Reshaping a minibinder against dihydrofolate reductase

The starting design is an 83-residue helical minibinder that rests its fourth helix against a bacterial dihydrofolate reductase, with its first helix alongside.

Target: MAQIILIAAMAENRVIGRDNKLIWHIPSDLRHFKQLTLGQIVVMGRRTFESIGRPLPKRTNVVITRSPHFQPEGVHVFHSLFEALEAFRKSDRIYIAGGADIYRQALPIADLMELTIVHRMYAGDAYFPEWNPSEWETVQTTHTTDTDGTQLVSLSFVTLRRVKKDEKYSYRG

Starting design: DEEIEKFKASLRELVEKAQSMSEEELYEEALKLFEKFGVVLDKKDKKELKEFVKKNKGSSKEEFEKEFSQFFFSLMYKYDLRQ

In silico complex, binder last:
């Protein structure tokens, strides 16, 4: 089974978007996203894809939508997250890049989270789902400073791994 | 950051002239600003820029500077993602 990885940038208040648009421009986050996802499978909802405007170069672009007529060039289209994950089950990694509904669906089955925490509050209407910290262990944290437009912001790149609480009981199954 | 200071300077020049420009002149000067920083706009982005100029032409210098800066970086982000 492929490793399922959530990749997201969020504000301190977990905001990830506003009006189906980005709410910041932070070059180090863009580089981090590209470095992790180049050559990889990236799954997103239709609204997230349309906010980008075209396929991400040098990645396998997967879009989740129920629309039967949505078939842009250069993407794989599925009607559910489950169908997309099954189609790519033999891959090493599958990155889930949002939006909020897709993150919410993927969170219960994700193995890793690659989070960028922007240490600032932003107004928004789309949020990364709350997660239970006891189910996740921090593997790595990197702190840095960058710009959001012309303003300085602090951010952290945080890798979280799911804690395998069922290991003590799994050998009975 | 040297690139941020270059942007701020270019933005101040645009803001100082905006009130005396026609909509078409302001659109063309804004396009030059995107080009100066290496951001290539597609047809949809250019339409958004025209709409931005129409909406904000009559704004104060402070409001225009704020709104344009936010607009500029939103398009730069999309451009960078597409690379």
């Amino acid at each position: 089974m492929a490793q399922i990885i959530l990749i997201a940038a969020m504000a301190e208040n977990r905001v990830i978007g506003r009006d189906n648009k980005l709410i910041w421009h932070i070059p180090s986050d863009l580089r981090h996203f590209k470095q992790l996802t180049l050559g990889q499978i990236v799954v997103m909802g239709r609204r997230t894809f349309e906010s980008i405007g075209r396929p991400l170069p040098k990645r396998t672009n997967v879009v989740i939508t129920r629309s039967p007529h949505f078939q842009p060039e250069g993407v794989h289209v599925f009607h559910s997250l489950f169908e997309a994950l099954e189609a790519f089950r033999k891959s090493d990694r599958i990155y889930i890049a949002g939006g909020a509904d897709i993150y919410r669906q993927a969170l219960p089955i994700a193995d890793l989270m690659e989070l960028t925490i922007v240490h600032r509050m932003y107004a928004g209407d789309a949020y990364f789902p709350e997660w239970n910290p006891s189910e996740w262990e921090t593997v790595q944290t990197t702190h840095t400073t960058d710009t959001d437009g012309t303003q300085l912001v602090s951010l952290s790149f945080v890798t979280l791994r799911r804690v395998k609480k069922d290991e003590k009981y799994s050998y009975r199954g | 950051d040297e690139e941020i200071e270059k942007f701020k300077a270019s933005l101040r020049e645009l803001v100082e002239k905006a009130q005396s420009m026609s909509e078409e002149e302001l659109y063309e000067e804004a396009l030059k600003l995107f080009e100066k920083f290496g951001v290539v706009l597609d047809k949809k982005d250019k339409k958004e820029l025209k709409e931005f100029v129409k909406k904000n032409k009559g704004s104060s210098k402070e409001e225009f500077e704020k709104e344009f800066s936010q607009f500029f970086f939103s398009l730069m982000y999309k451009y960078d993602l597409r690379q």

On binder helix 4, Phe73, Met76, Tyr77 and Asp80 gather around target His25. Binder Leu81 meets a hydrophobic patch of target Leu30, Phe33, Ile52 and Leu56, and binder Arg82 hydrogen-bonds to the backbone of target Ile52. From helix 1, Ile4, Phe7 and Lys8 lean on target Thr150.

All structures and outcomes here come from comparing computed models of the interface, not from measurement. Every mutation is in the binder, and each step is judged against the current lead, initially the starting design.

1. Problem: Met76 touches target His25, while Asp80 hydrogen-bonds to it and touches target Leu30. Tighter or looser binding after p.Met76Glu + p.Asp80Met? Solution: Looser, by prediction, so the starting design stays. No reliable pose emerges. Losing the hydrogen bond may matter, though either mutation could be responsible.

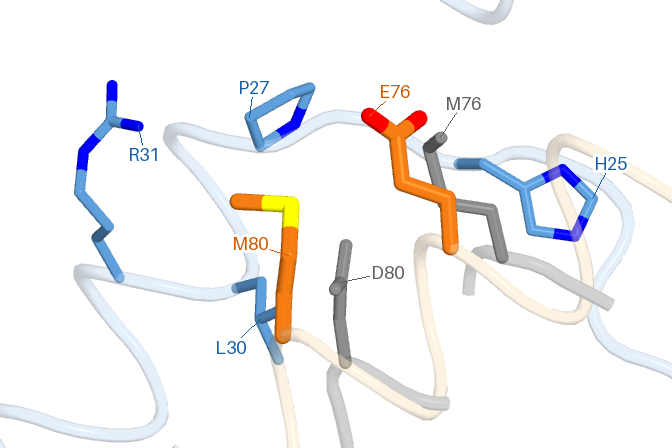
Mutations p.Met76Glu + p.Asp80Met near target His25 and Leu30, with old side chains gray, new ones orange and target residues blue. The close-ups each come from a single predicted structure, whose polar contacts are dashed; some don't hold up in repeat predictions, and the text doesn't count them.

2. Problem: Met76 lies against target His25, and Tyr77 spans target Leu22, His25 and Leu30. After p.Met76Lys + p.Tyr77Asn, how well does this binder bind? Solution: It is predicted to bind better and becomes the current lead. Both new residues touch His25, and binder Lys78 gains contact with target Ile52. A smaller residue at 77 may let the helix settle, but its effect cannot be separated from that of Lys76.

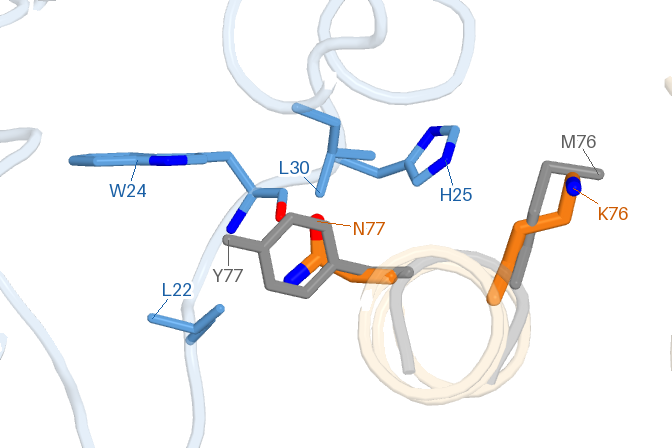
Mutations p.Met76Lys + p.Tyr77Asn beside target Leu22, Trp24, His25 and Leu30.

3. Problem: Asp1 has no stable target contact, while Arg82 bonds to the target Ile52 backbone and touches target Ile52 and Arg54. Does p.Asp1Asn + p.Arg82Leu weaken or strengthen binding? Solution: Neither; predicted binding is steady, and the current lead stays. Leu82 still touches both residues. Relief from repulsion between the arginines may offset the lost hydrogen bond.

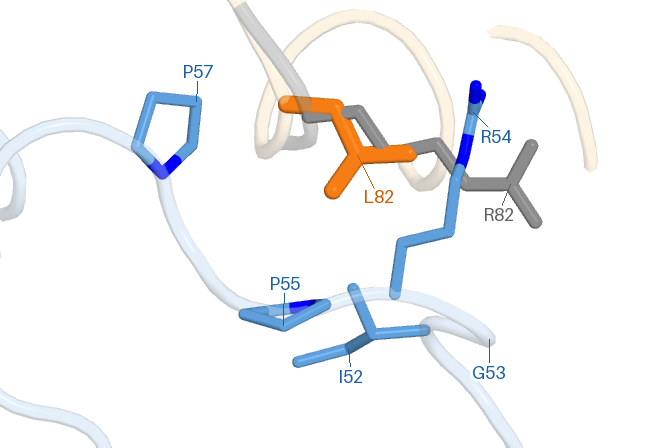
Mutation p.Arg82Leu beside target Ile52 and Arg54.

4. Problem: Lys61, on helix 4, has no regular target partner, and Asp80 contacts target His25 and Leu30. Would p.Lys61Pro + p.Asp80Glu hurt how this binder sticks? Solution: No real effect is expected, and the pair is not kept. Glu80 retains the His25 hydrogen bond and the Leu30 contact, suggesting that a longer acidic side chain can do the same job.

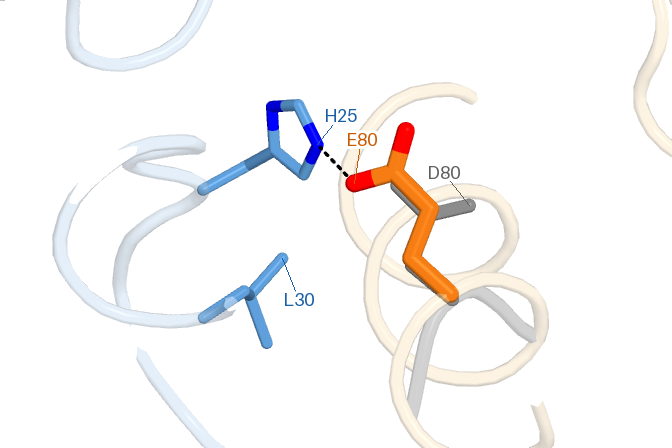
Mutation p.Asp80Glu with target His25 and Leu30.

5. Problem: Lys8 rests on target Thr150, and Asn77 on target His25. Tighter or looser binding after p.Lys8Tyr + p.Asn77His? Solution: Looser, as modelled, so the current lead stands. Tyr8 still touches Thr150, while His77 adds target Leu22, Leu30 and a hydrogen bond to the target Trp24 backbone. However, binder Ile4, Phe7 and Phe73 all lose Thr150, so the larger residues may shift the binder.

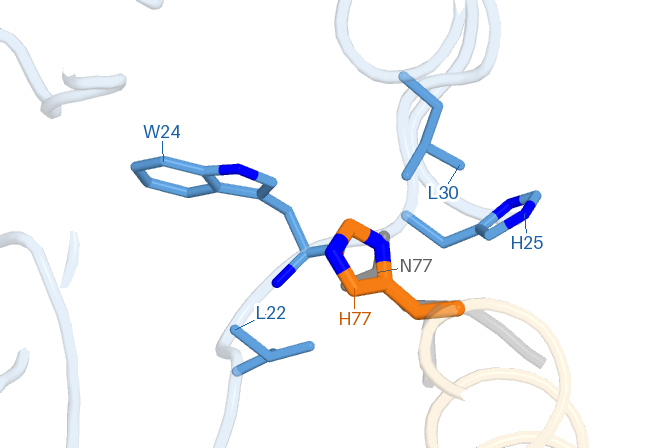
Mutation p.Asn77His among target Leu22, Trp24, His25 and Leu30.

6. Problem: Lys8 touches target Thr150, and Arg82 engages target Ile52 and Arg54. After p.Lys8Thr + p.Arg82Met, how well does this binder bind? Solution: Less well, by prediction, and the pair is dropped. Thr8 only grazes Thr150. Met82 lies against target Arg54, Leu56 and Pro57 but gives up Ile52. Either loss could explain the decline.

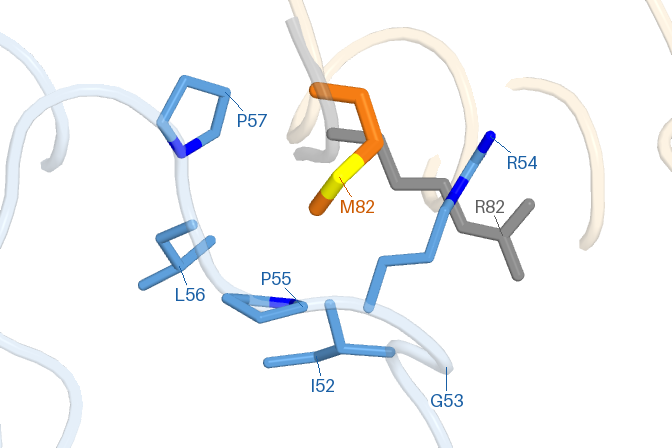
Mutation p.Arg82Met near target Ile52, Arg54, Leu56 and Pro57.

7. Problem: Lys76 leans on target His25, and the terminal Gln83 hydrogen-bonds through its backbone to target Lys34. Does p.Lys76Tyr + p.Gln83Val weaken or strengthen binding? Solution: It greatly weakens predicted binding, so the current lead remains. The pose is too uncertain for contacts to explain why.

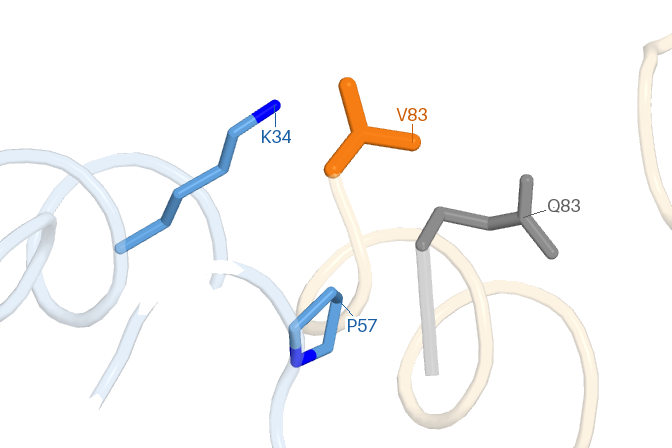
Mutation p.Gln83Val with target Lys34 and Pro57.

8. Problem: Asp42, in a loop, just brushes target Arg54, and Glu48, on helix 3, scarcely reaches target Lys21. Would p.Asp42Glu + p.Glu48Tyr hurt binding? Solution: Yes, it is predicted to hurt, and neither mutation is kept. Glu42 forms a salt bridge with Arg54, while Tyr48 finds no lasting partner. Binder Lys78, Leu81 and Arg82 lose packing against target Ser51, Phe33 and Ile52, respectively, which may outweigh the new charge pair.

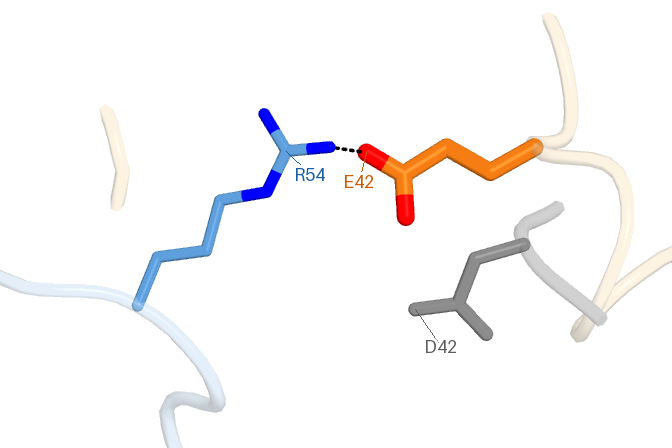
Mutation p.Asp42Glu beside target Arg54.

9. Problem: Lys76 and Asn77 both touch target His25. Tighter or looser binding after p.Lys76Ala + p.Asn77Tyr? Solution: Far looser, as computed, and the current lead holds. The binder cannot be placed with confidence. Tyr77 is accommodated in the starting design, so the trouble may lie in shortening residue 76 or in the combination.

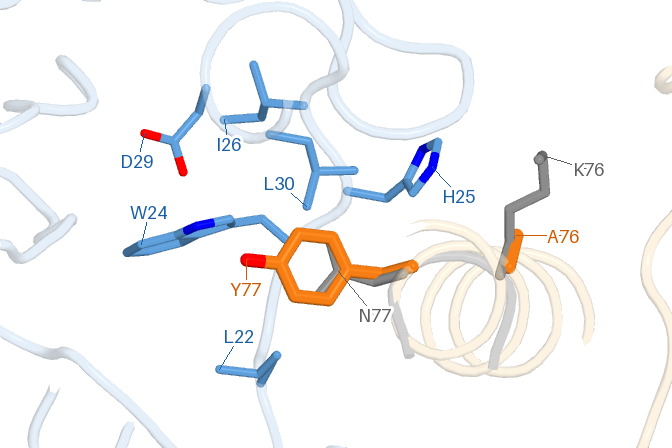
Mutations p.Lys76Ala + p.Asn77Tyr near target Leu22, His25 and Leu30.

10. Problem: Lys8 sits against target Thr150, and Glu48 skims target Lys21. After p.Lys8Tyr + p.Glu48Tyr, how well does this binder bind? Solution: It is expected to bind much less well and is set aside. There is no dependable pose to interpret, though each tyrosine also appears in an earlier unfavorable pair.

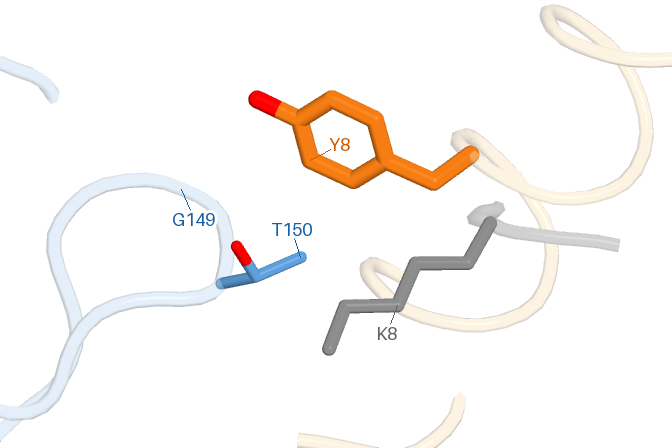
Mutation p.Lys8Tyr beside target Gly149 and Thr150.

11. Problem: Asn77 touches target His25, and Arg82 contacts target Ile52 and Arg54. Does p.Asn77Leu + p.Arg82Tyr weaken or strengthen binding? Solution: It sharply weakens modelled binding, leaving the current lead in place. Leu77 reaches target Leu22, His25 and Leu30, but Tyr82 keeps only Arg54, and binder Leu81 loses target Phe33. The end of helix 4 may sit less snugly in the hydrophobic patch.

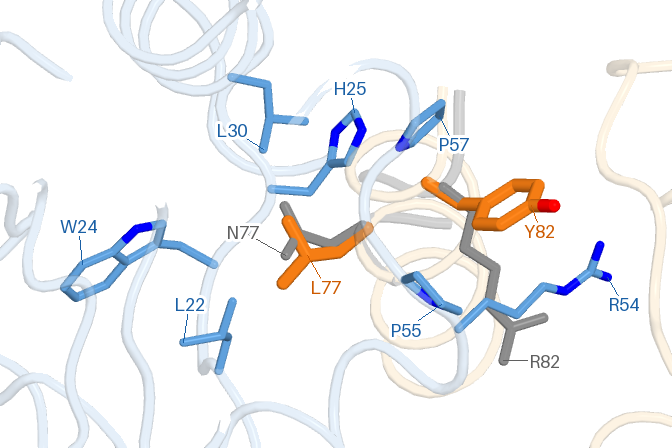
Mutations p.Asn77Leu + p.Arg82Tyr with target Leu22, His25, Leu30 and Arg54.

12. Problem: Gln70, on helix 4, makes no consistent target contact, while Phe73 touches target His25, Gly149 and Thr150. Would p.Gln70Phe + p.Phe73His hurt binding? Solution: No, it is predicted to help, and this becomes the current lead. Phe70 lies against target Arg18, Lys21 and Ile23. His73 touches His25 and Gly149 and hydrogen-bonds to the latter's backbone. Binder Glu67 gains a salt bridge with Arg18, and binder Lys8 bonds to the Thr150 backbone, although binder Phe7 loses Thr150. Both the broader packing and the new polar contacts may contribute.

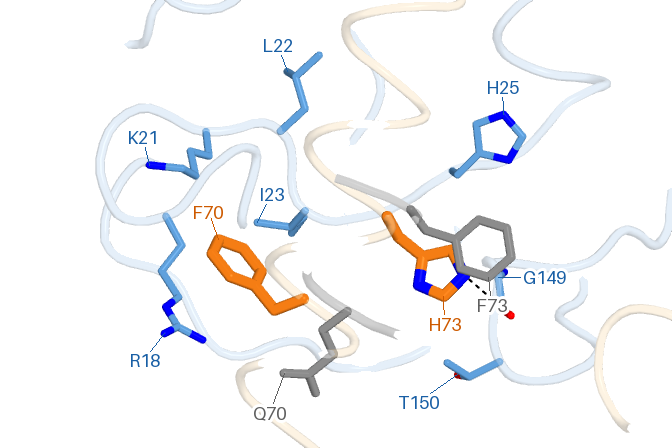
Mutations p.Gln70Phe + p.Phe73His among target Arg18, Lys21, Ile23, His25 and Gly149.

13. Problem: On helix 4, Phe71 touches target Lys21, and Lys78 touches target Ser51 and Ile52. Tighter or looser binding after p.Phe71Tyr + p.Lys78Ile? Solution: Neither, really, by prediction, so the current lead is unchanged. Tyr71 keeps Lys21 and Ile78 keeps Ile52. Binder Lys44 gains a hydrogen bond to the target Glu50 backbone, perhaps balancing contacts lost by binder Leu81 and Gln83.

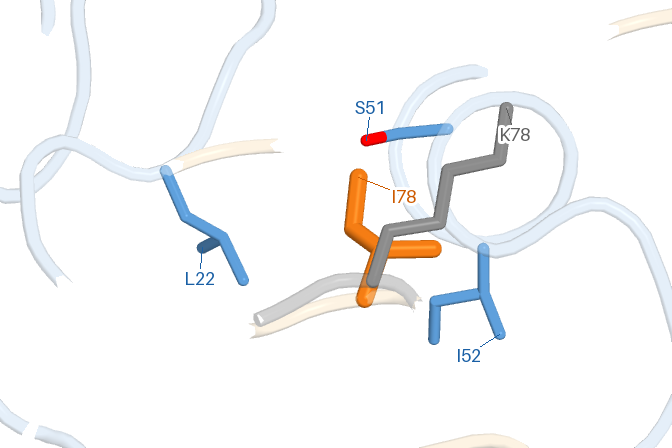
Mutation p.Lys78Ile near target Leu22, Ser51 and Ile52.

14. Problem: Neither Ala9, on helix 1, nor the loop residue Asp42 now holds a target contact. After p.Ala9Val + p.Asp42Ser, how well does this binder bind? Solution: Less well, as modelled, and the pair is discarded. Neither new residue engages the target. Binder Lys78 gains a hydrogen bond to the target Ser51 backbone, while binder Gln83 loses its bond to target Lys34. This exchange does not clearly explain the result.

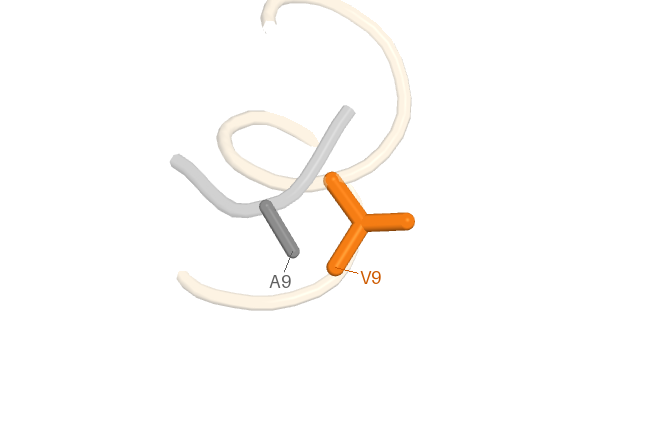
Mutation p.Ala9Val, with no target residue near enough to draw.

15. Problem: Ile4 touches target Thr147, Thr150 and Gln151, while binder Phe52, on helix 3, has no stable target contact. Does p.Ile4Val + p.Phe52Leu weaken or strengthen binding? Solution: It strengthens predicted binding, and both mutations are kept. Val4 meets target Thr147, Gly149 and Thr150, while binder Leu52 stays unengaged. Binder Asn77 gains a hydrogen bond to the target Trp24 backbone as binder Ser74 loses one to the target Leu22 backbone. Either smaller side chain may subtly reseat the helices.

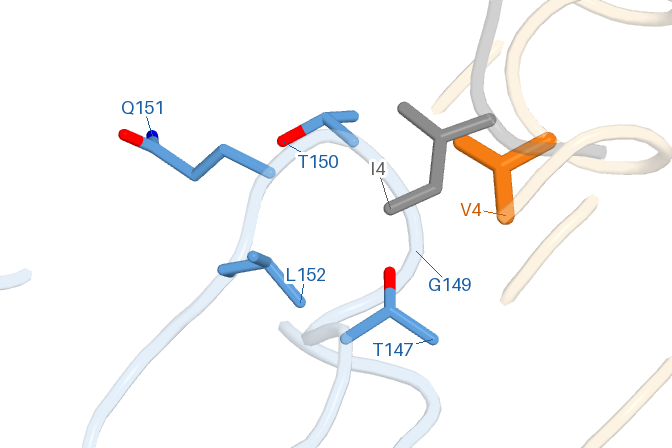
Mutation p.Ile4Val beside target Thr147, Gly149, Thr150 and Gln151.

The best design overall carries p.Ile4Val + p.Phe52Leu + p.Gln70Phe + p.Phe73His + p.Met76Lys + p.Tyr77Asn. Its interface is confidently modelled, and it is predicted to bind far better than the starting design.

Final design: DEEVEKFKASLRELVEKAQSMSEEELYEEALKLFEKFGVVLDKKDKKELKELVKKNKGSSKEEFEKEFSFFFHSLKNKYDLRQ

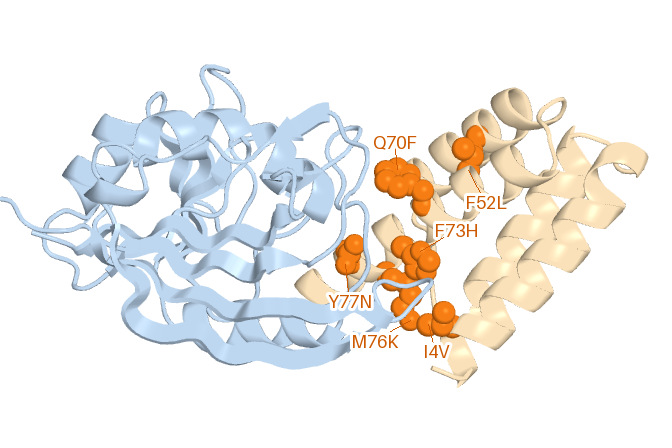
The final complex, with the target pale blue, the binder pale orange and side chains that differ from the start as orange spheres.

The predictions favor an interface carried by binder helix 4, with polar side chains around target His25: histidine at 73, lysine at 76, a compact asparagine at 77 and an acid at 80. Hydrophobic contacts flank this cluster. Binder Leu81 meets target Leu30, Phe33, Ile52 and Leu56, while an aromatic ring at binder position 70 covers target Arg18, Lys21 and Ile23, next to the salt bridge from binder Glu67. Binder position 82 seems to need a side chain that keeps contact with target Ile52, as arginine and leucine do. On helix 1, Val4 and Lys8 suit the target loop around Thr150.

Because the mutations come in pairs, these individual preferences are inferences. With that caution, the predictions disfavor bulkier residues at binder position 77, replacing Lys8, removing the acid at 80, tyrosine at 48, and glutamate, alanine or tyrosine at 76. They also warn against gaining a local contact at the cost of packing elsewhere.